Engineer: The target is a sigma54-specific, Fis-family two-component transcriptional regulator from Prolixibacteraceae, possibly just one domain of it: MKVLVIDDEINFTEEIEEFLLNQGYISFTANNVHKGRAILKSQDIDLLILDVRLKGISGLDILKEVKQSYPKLEVIIVSAHGDMETVITALRNGAIDYLKKPFRHTDIQIAIQRTRKFLDLQRVIKNMEEKTSLISKTCKKRSSAISLAKVNKSRIFWNWP

The starting binder is a nanobody, numbered sequentially along its chain: QVQLQESGGGLVQPGGSLRLSCAASGRISIILAGSWFRQAPGKEREFVATAIGILQYTFYADSVQGRFTVSRDNAKNTVYLQMNSLKPEDTAVYYCAILVRLGSGKLYDYWGQGTQVTVSS

Predicted structure:
Amino acid sequence: MKVLVIDDEINFTEEIEEFLLNQGYISFTANNVHKGRAILKSQDIDLLILDVRLKGISGLDILKEVKQSYPKLEVIIVSAHGDMETVITALRNGAIDYLKKPFRHTDIQIAIQRTRKFLDLQRVIKNMEEKTSLISKTCKKRSSAISLAKVNKSRIFWNWP
Amino acid sequence: QVQLQESGGGLVQPGGSLRLSCAASGRISIILAGSWFRQAPGKEREFVATAIGILQYTFYADSVQGRFTVSRDNAKNTVYLQMNSLKPEDTAVYYCAILVRLGSGKLYDYWGQGTQVTVSS
């Protein structure tokens, strides 16, 4: 499974790349939109992790662009700012999930496990169910400590056709 | 294709509690957001609460913050609203709304028919 991270914060992309490699993913990073587009064109990326705030352009605008060009590409939006309007806009533009910074690396893994590509790969591996069940520990309930900002009262978000 | 069944409304005294449920049926790939709205007689429909994404980021209207809790059970395709410390001004018809991705990959909004909550001594 090939994962691209587009974020202008080098420390963030390095941390996420290390985590993804340790989990057995093929990881690519881009610290700007130009490099991100080049990787998308040259590689068959399965999952894009995309920061909302990039120099010179909104990650939400990039989300629209990549979903138009790569309709099957799954996108998770990340941002330090997670008001309700931003989250709903990301989902409306085709993001499969949204993660508010700061988040734990295990939160990324949870979001990846809900992707269609991950679930399809799990079905292929299921002929090794005995080994998979031995790797799978007791179900651990995970609580996210991510606290969201106060709700904005905008009718526009829920006034859908 | 998708149907919502709301339940759990009723008559309750001030200070009491109710739990609303909204069960979605049909071919659903994923619920991306589960939300509650309410409308009192003579008033506009207003936002109450929502739970968004796999990590269930929650947002609440100021009038219910700290008293209401929204949640989802994605395995059951069900959205909940736990309402505690109910007040007469919470009296309204409560509507469930969901944002879903179907098997086709398309996004749709669905609304429930509403359930009456009455807070009265």

Where does it sit?

Analyst: Its CDR2 and framework Phe47 cover the target's helical Met84, Val87 and Ile88. CDR2 also follows the target strand from Asp97 to Lys100, while CDR3 reaches the target's Leu91, Arg92 and Ala95. Every structure and binding outcome here is predicted from modeled complexes, not measured.

Engineer: Assume p.Arg101Gln + p.Asp109Thr are introduced. Is binding predicted to drop?

Analyst: Yes, it's predicted to drop, so the start remains the current lead. Binder Asp109 trades its salt bridge with target Arg92 for a neutral hydrogen bond, and position 101 loses its hydrogen bond to the backbone of target Ala95. The binder also shifts. Losing the charge pair is a plausible cost, but the changes aren't separated.

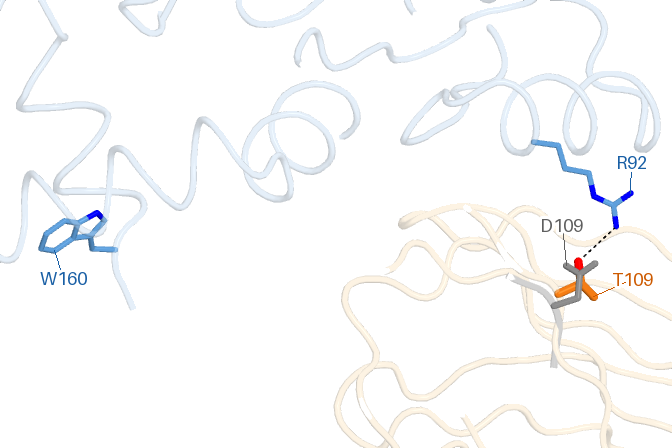
The site of p.Asp109Thr with target Arg92 and Trp160; close-ups show old side chains in gray, new ones in orange and target residues in blue. Only one of the repeated predictions is pictured each time, with dashes for its possible hydrogen bonds; a bond that most other predictions lack is treated as absent in the text.

Engineer: If the current lead acquires p.Ser29Gln + p.Ile52Asn + p.Phe59Thr, which way does binding move?

Analyst: Sharply downward, most likely, with no reliable docking predicted. Binder Ser29 has no stable contact to lose, but Ile52 rests on target Val87 and Ile88, and Phe59 on target Asp83 and Met84. Polar replacements probably cover this largely hydrophobic patch poorly.

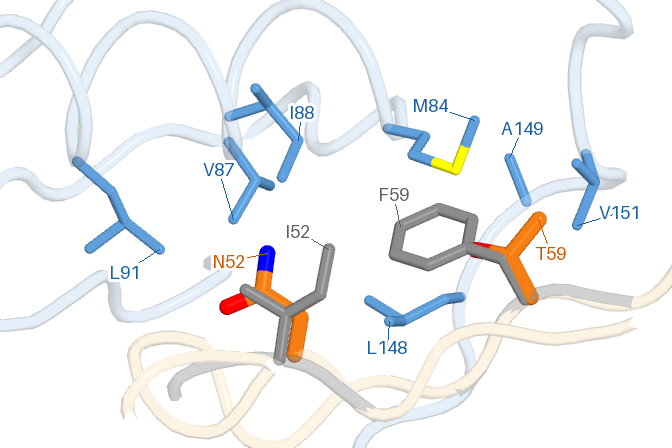
The changes p.Ile52Asn + p.Phe59Thr, overlaid on the earlier pose, with target Met84, Val87 and Ile88.

Engineer: Does p.Phe59Tyr + p.Arg101Lys weaken the interaction?

Analyst: No, the predicted interaction is essentially unaffected, and the current lead stays. Binder Tyr59 keeps the ring's contacts and adds a hydrogen bond to the backbone of target Gly82. Meanwhile Lys101 gives up the bond to target Ala95, and binder Tyr57 leaves target Tyr98. Gains and losses may cancel.

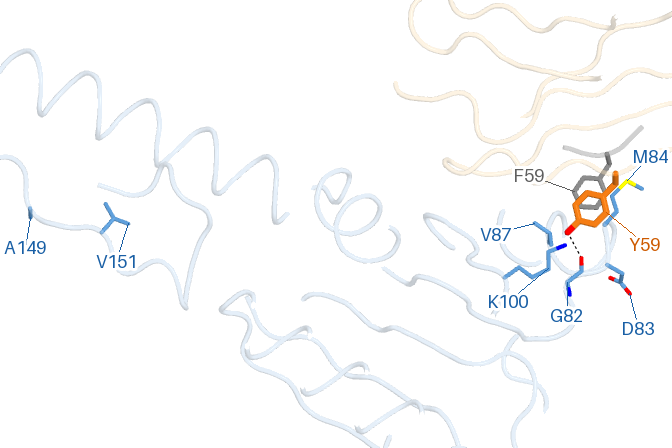
The change p.Phe59Tyr beside target Gly82, Asp83 and Met84.

Engineer: Where does p.Leu55Pro + p.Asp109Val land relative to the current lead?

Analyst: Far below it, with no dependable complex predicted. Binder Leu55 normally lies against target Leu99 and Asp107; proline has less reach and may distort CDR2. Valine at 109 cannot form the salt bridge with target Arg92. Either change could be responsible.

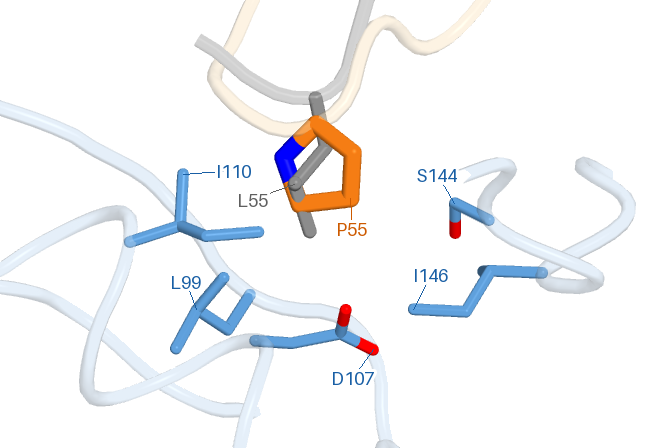
The change p.Leu55Pro, overlaid on the earlier pose, with target Leu99, Asp107 and Ile110.

Engineer: How does p.Arg101Ile + p.Gly103Asp change binding?

Analyst: It boosts predicted binding, and both changes enter the current lead. Binder Ile101 loses the bond to target Ala95 and only grazes Ile96, while Asp103 comes just within reach of target Arg116. Elsewhere, binder Leu32 settles onto target Ile96, and binder Leu99 onto target Arg92. The benefit may come from this neighboring packing, since the new side chains touch so little.

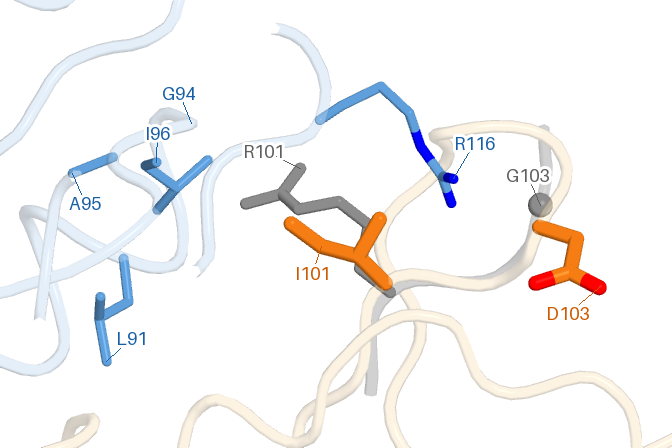
The changes p.Arg101Ile + p.Gly103Asp near target Ala95, Ile96 and Arg116.

Engineer: Suppose we add p.Tyr57Phe + p.Ile101Leu. Is binding predicted to drop?

Analyst: Yes, steeply. Without its hydroxyl, binder residue 57 loses the hydrogen bond to the backbone of target Lys100, and its ring swaps target Leu99 for Val87. The pose moves, and binder Leu99 leaves target Arg92. Leu101 skims target Ile96 much as isoleucine does, so the hydroxyl is the likelier explanation, though it isn't isolated.

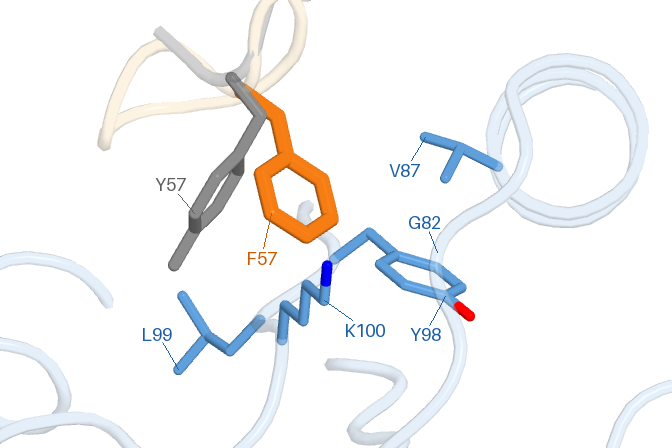
The change p.Tyr57Phe with target Val87, Tyr98, Leu99 and Lys100.

Engineer: With p.Ile30Leu + p.Ile52Val + p.Leu107Thr, which direction does binding take?

Analyst: Upward, the model suggests, and all three carry forward. Binder Thr107 preserves the packing on target Arg92 and adds a hydrogen bond to its backbone. Val52 keeps target Val87 but lets go of Ile88, and Leu30 still only brushes target Ile96 and Arg114. Binder Asp103 now forms a salt bridge with target Arg116, and Ile101 meets target Gly94. Better anchoring of CDR3 may explain the gain.

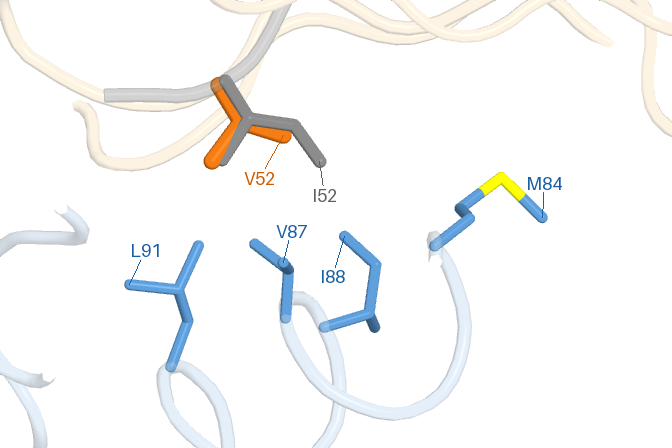
The change p.Ile52Val among target Met84, Val87, Ile88 and Leu91.

Engineer: Does p.Val52Asp + p.Tyr57Phe weaken the interaction?

Analyst: Yes, severely in the prediction, which finds no convincing pose. Binder Asp52 would put a charge against target Val87, where shedding water is costly, and Phe57 again lacks the hydroxyl that bonds to the backbone of target Lys100. Both are plausible liabilities.

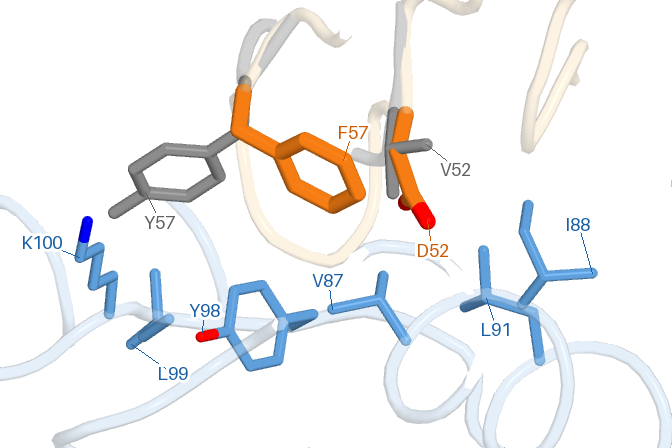
The changes p.Val52Asp + p.Tyr57Phe, overlaid on the earlier pose, with target Val87, Tyr98 and Lys100.

Engineer: Where does the p.Leu32Ile + p.Leu99Glu variant land?

Analyst: Far below the current lead, with its predicted placement uncertain. Both binder leucines rest on target Leu91, with Leu32 also reaching target Ile96 and Leu99 reaching target Arg92. Glutamate might seem a partner for that arginine, but it would also face the nonpolar Leu91. Isoleucine's different branching at 32 could contribute too.

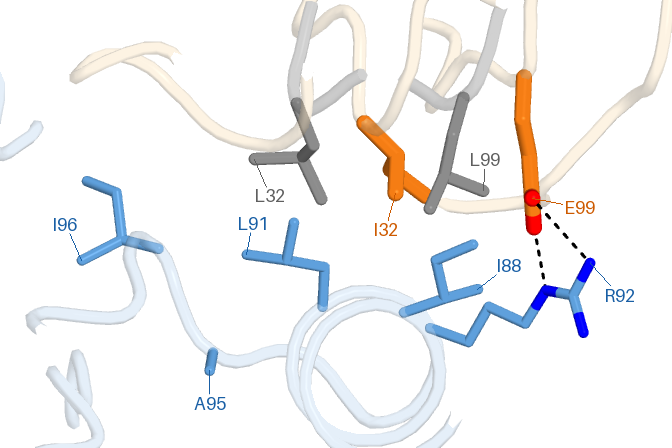
The changes p.Leu32Ile + p.Leu99Glu near target Leu91, Arg92 and Ile96.

Engineer: What does p.Val52Asn + p.Leu99Glu do to binding?

Analyst: It erodes predicted binding badly, again without a trustworthy pose. Hydrophobic binder residues facing target Val87 and Leu91 both become polar. Each position has now been made polar alongside different partners with the same result, which suggests this helix face prefers nonpolar cover.

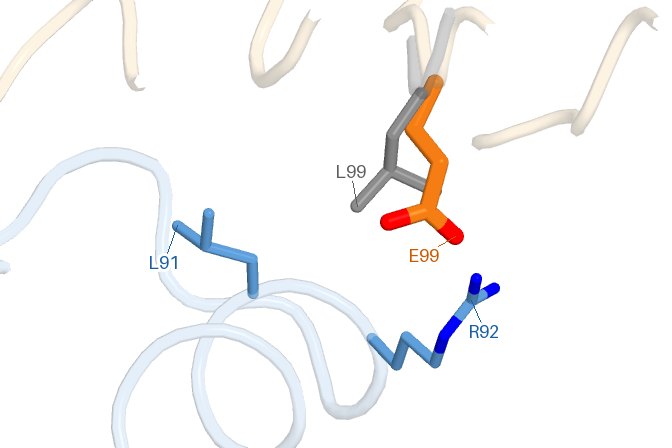
The change p.Leu99Glu, overlaid on the earlier pose, with target Leu91 and Arg92.

Engineer: Assume p.Asp103Gly + p.Tyr108Glu are introduced. Is binding predicted to drop?

Analyst: No, it's predicted to rise, and this becomes the current lead. Returning binder position 103 to glycine removes the salt bridge with target Arg116, leaving faint contact with Gln122 and Ile125. Position 108 has no lasting target contact before or after. The binder shifts: its Ile101 leaves target Gly94, and its Thr107 loses the backbone bond to target Arg92. In exchange, binder Leu30 packs against target Ile96 and Arg114, and binder Ser29, Leu30 and Ile101 meet target Phe118. That packing may outweigh the lost polar bonds, though the contacts don't show why the pose moves.

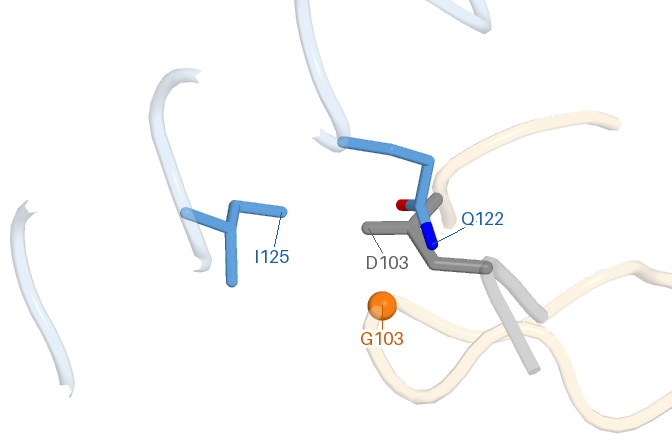
The change p.Asp103Gly, with the old binder overlaid on the new pose, near target Gln122 and Ile125.

Engineer: If the current lead acquires p.Leu99Tyr + p.Asp109Val, which way does binding go?

Analyst: Far downward, most likely. Binder Tyr99 adds target Ile88 to its contacts with Leu91 and Arg92, but Val109 loses the salt bridge to that arginine. The pose changes, taking binder Ser29 off target Phe118 and Leu30 off target Ile96 and Arg114. The bulky ring, the missing charge or both may unseat the binder.

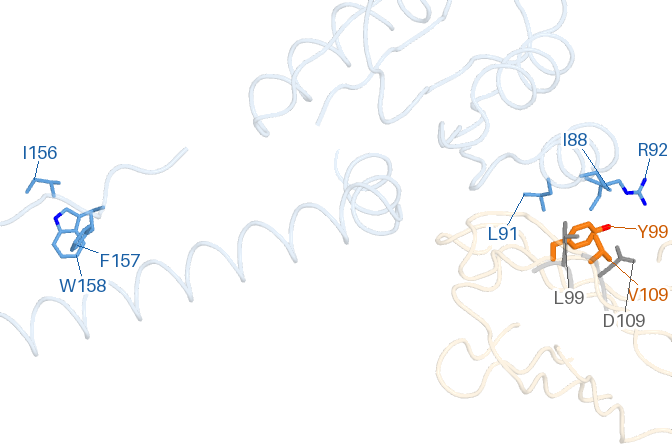
The changes p.Leu99Tyr + p.Asp109Val with target Ile88, Leu91 and Arg92.

Engineer: Does p.Val52Ile + p.Leu55Ser + p.Ile101Arg weaken the interaction?

Analyst: Yes, it's predicted to weaken. Binder Ile52 covers target Val87 and Leu91 just as valine now does, but little Ser55 gives up leucine's packing on target Leu99, Asp107 and Ile110. Binder Arg101 keeps target Phe118, pairs with Glu74 and bonds to the Gly94 and Ala95 backbones, though it nears the like-charged Lys67. The pose shifts, and binder Ile54 loses its backbone bond to target Asp97. A looser hold on the strand may outweigh the new polar contacts.

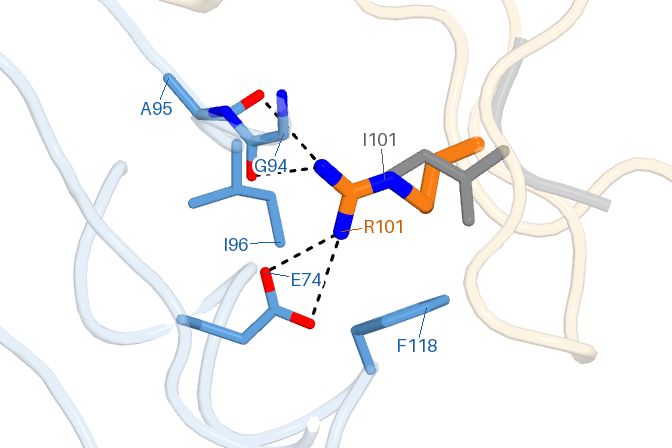
The change p.Ile101Arg with target Glu74, Gly94, Ala95 and Phe118.

Engineer: How does p.Ser29Gln + p.Ile101Val compare with the current lead?

Analyst: On par in the prediction, so neither change is kept. Both binder positions still touch target Phe118. Gln29 adds a hydrogen bond to target Gln122, and binder Trp111 gains contact with target Trp158, without a net benefit. Both positions seem to allow some variation in size.

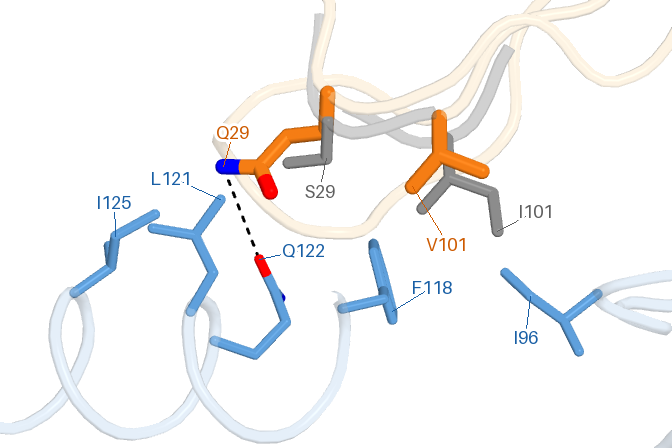
The changes p.Ser29Gln + p.Ile101Val near target Phe118 and Gln122.

Engineer: How does p.Leu30Val + p.Leu55Met affect binding?

Analyst: It erodes predicted binding, so the current lead stands. The shorter binder Val30 loses target Ile96, Arg114 and Phe118. Met55 keeps target Asp107 but loses Leu99 and Ile110. As the pose moves, binder Ser29 and Ile101 also leave target Phe118. Both replacements are hydrophobic, so reach and shape probably matter as well.

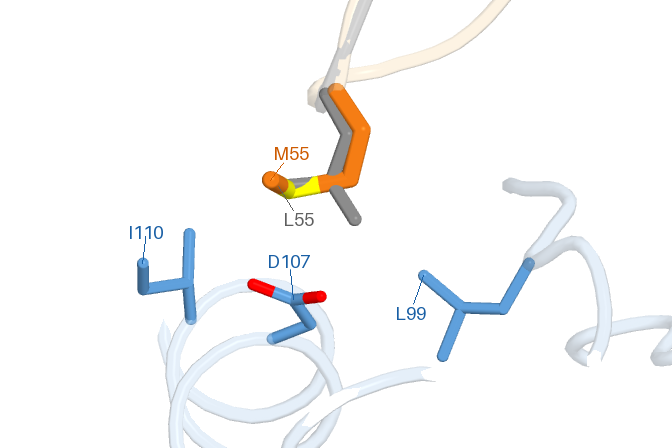
The change p.Leu55Met with target Leu99, Asp107 and Ile110.

Engineer: Which design comes out best overall?

Analyst: The one carrying p.Ile30Leu + p.Ile52Val + p.Arg101Ile + p.Leu107Thr + p.Tyr108Glu, from steps five, seven and eleven. It is predicted to bind far better than the start, with a confidently modeled interface: QVQLQESGGGLVQPGGSLRLSCAASGRISLILAGSWFRQAPGKEREFVATAVGILQYTFYADSVQGRFTVSRDNAKNTVYLQMNSLKPEDTAVYYCAILVILGSGKTEDYWGQGTQVTVSS

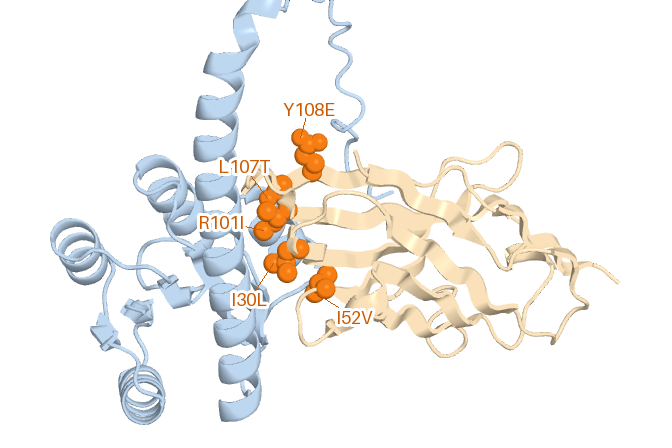
The whole final complex, with the target pale blue, the binder pale orange and side chains that differ from the start as orange spheres.

Engineer: So what does this target want from a binder?

Analyst: The predictions favor broad nonpolar cover with a few well-placed polar anchors. Over the target's Met84, Val87 and Leu91, they favor valine or isoleucine at binder position 52, an aromatic ring at 59, and leucines at 32 and 99. Binder Leu30 and a branched hydrophobic residue at 101 extend that cover to target Phe118, while binder Phe37 and Phe47 rest on target Trp158 and Trp160, respectively.

Along the target strand, they favor leucine at binder position 55, between two anchors: Ile54's backbone bond to target Asp97 and Tyr57's hydroxyl bond to the backbone of target Lys100. The favored charge pair joins binder Asp109 to target Arg92, whereas the one to target Arg116 appears dispensable.

They disfavor polar residues at binder position 52, glutamate or tyrosine at 99, shortening Leu30, and replacing Leu55, Tyr57 or Asp109. Because every step combines changes, these preferences are inferences, but an added hydrogen bond or salt bridge seems a poor trade when it comes with lost packing.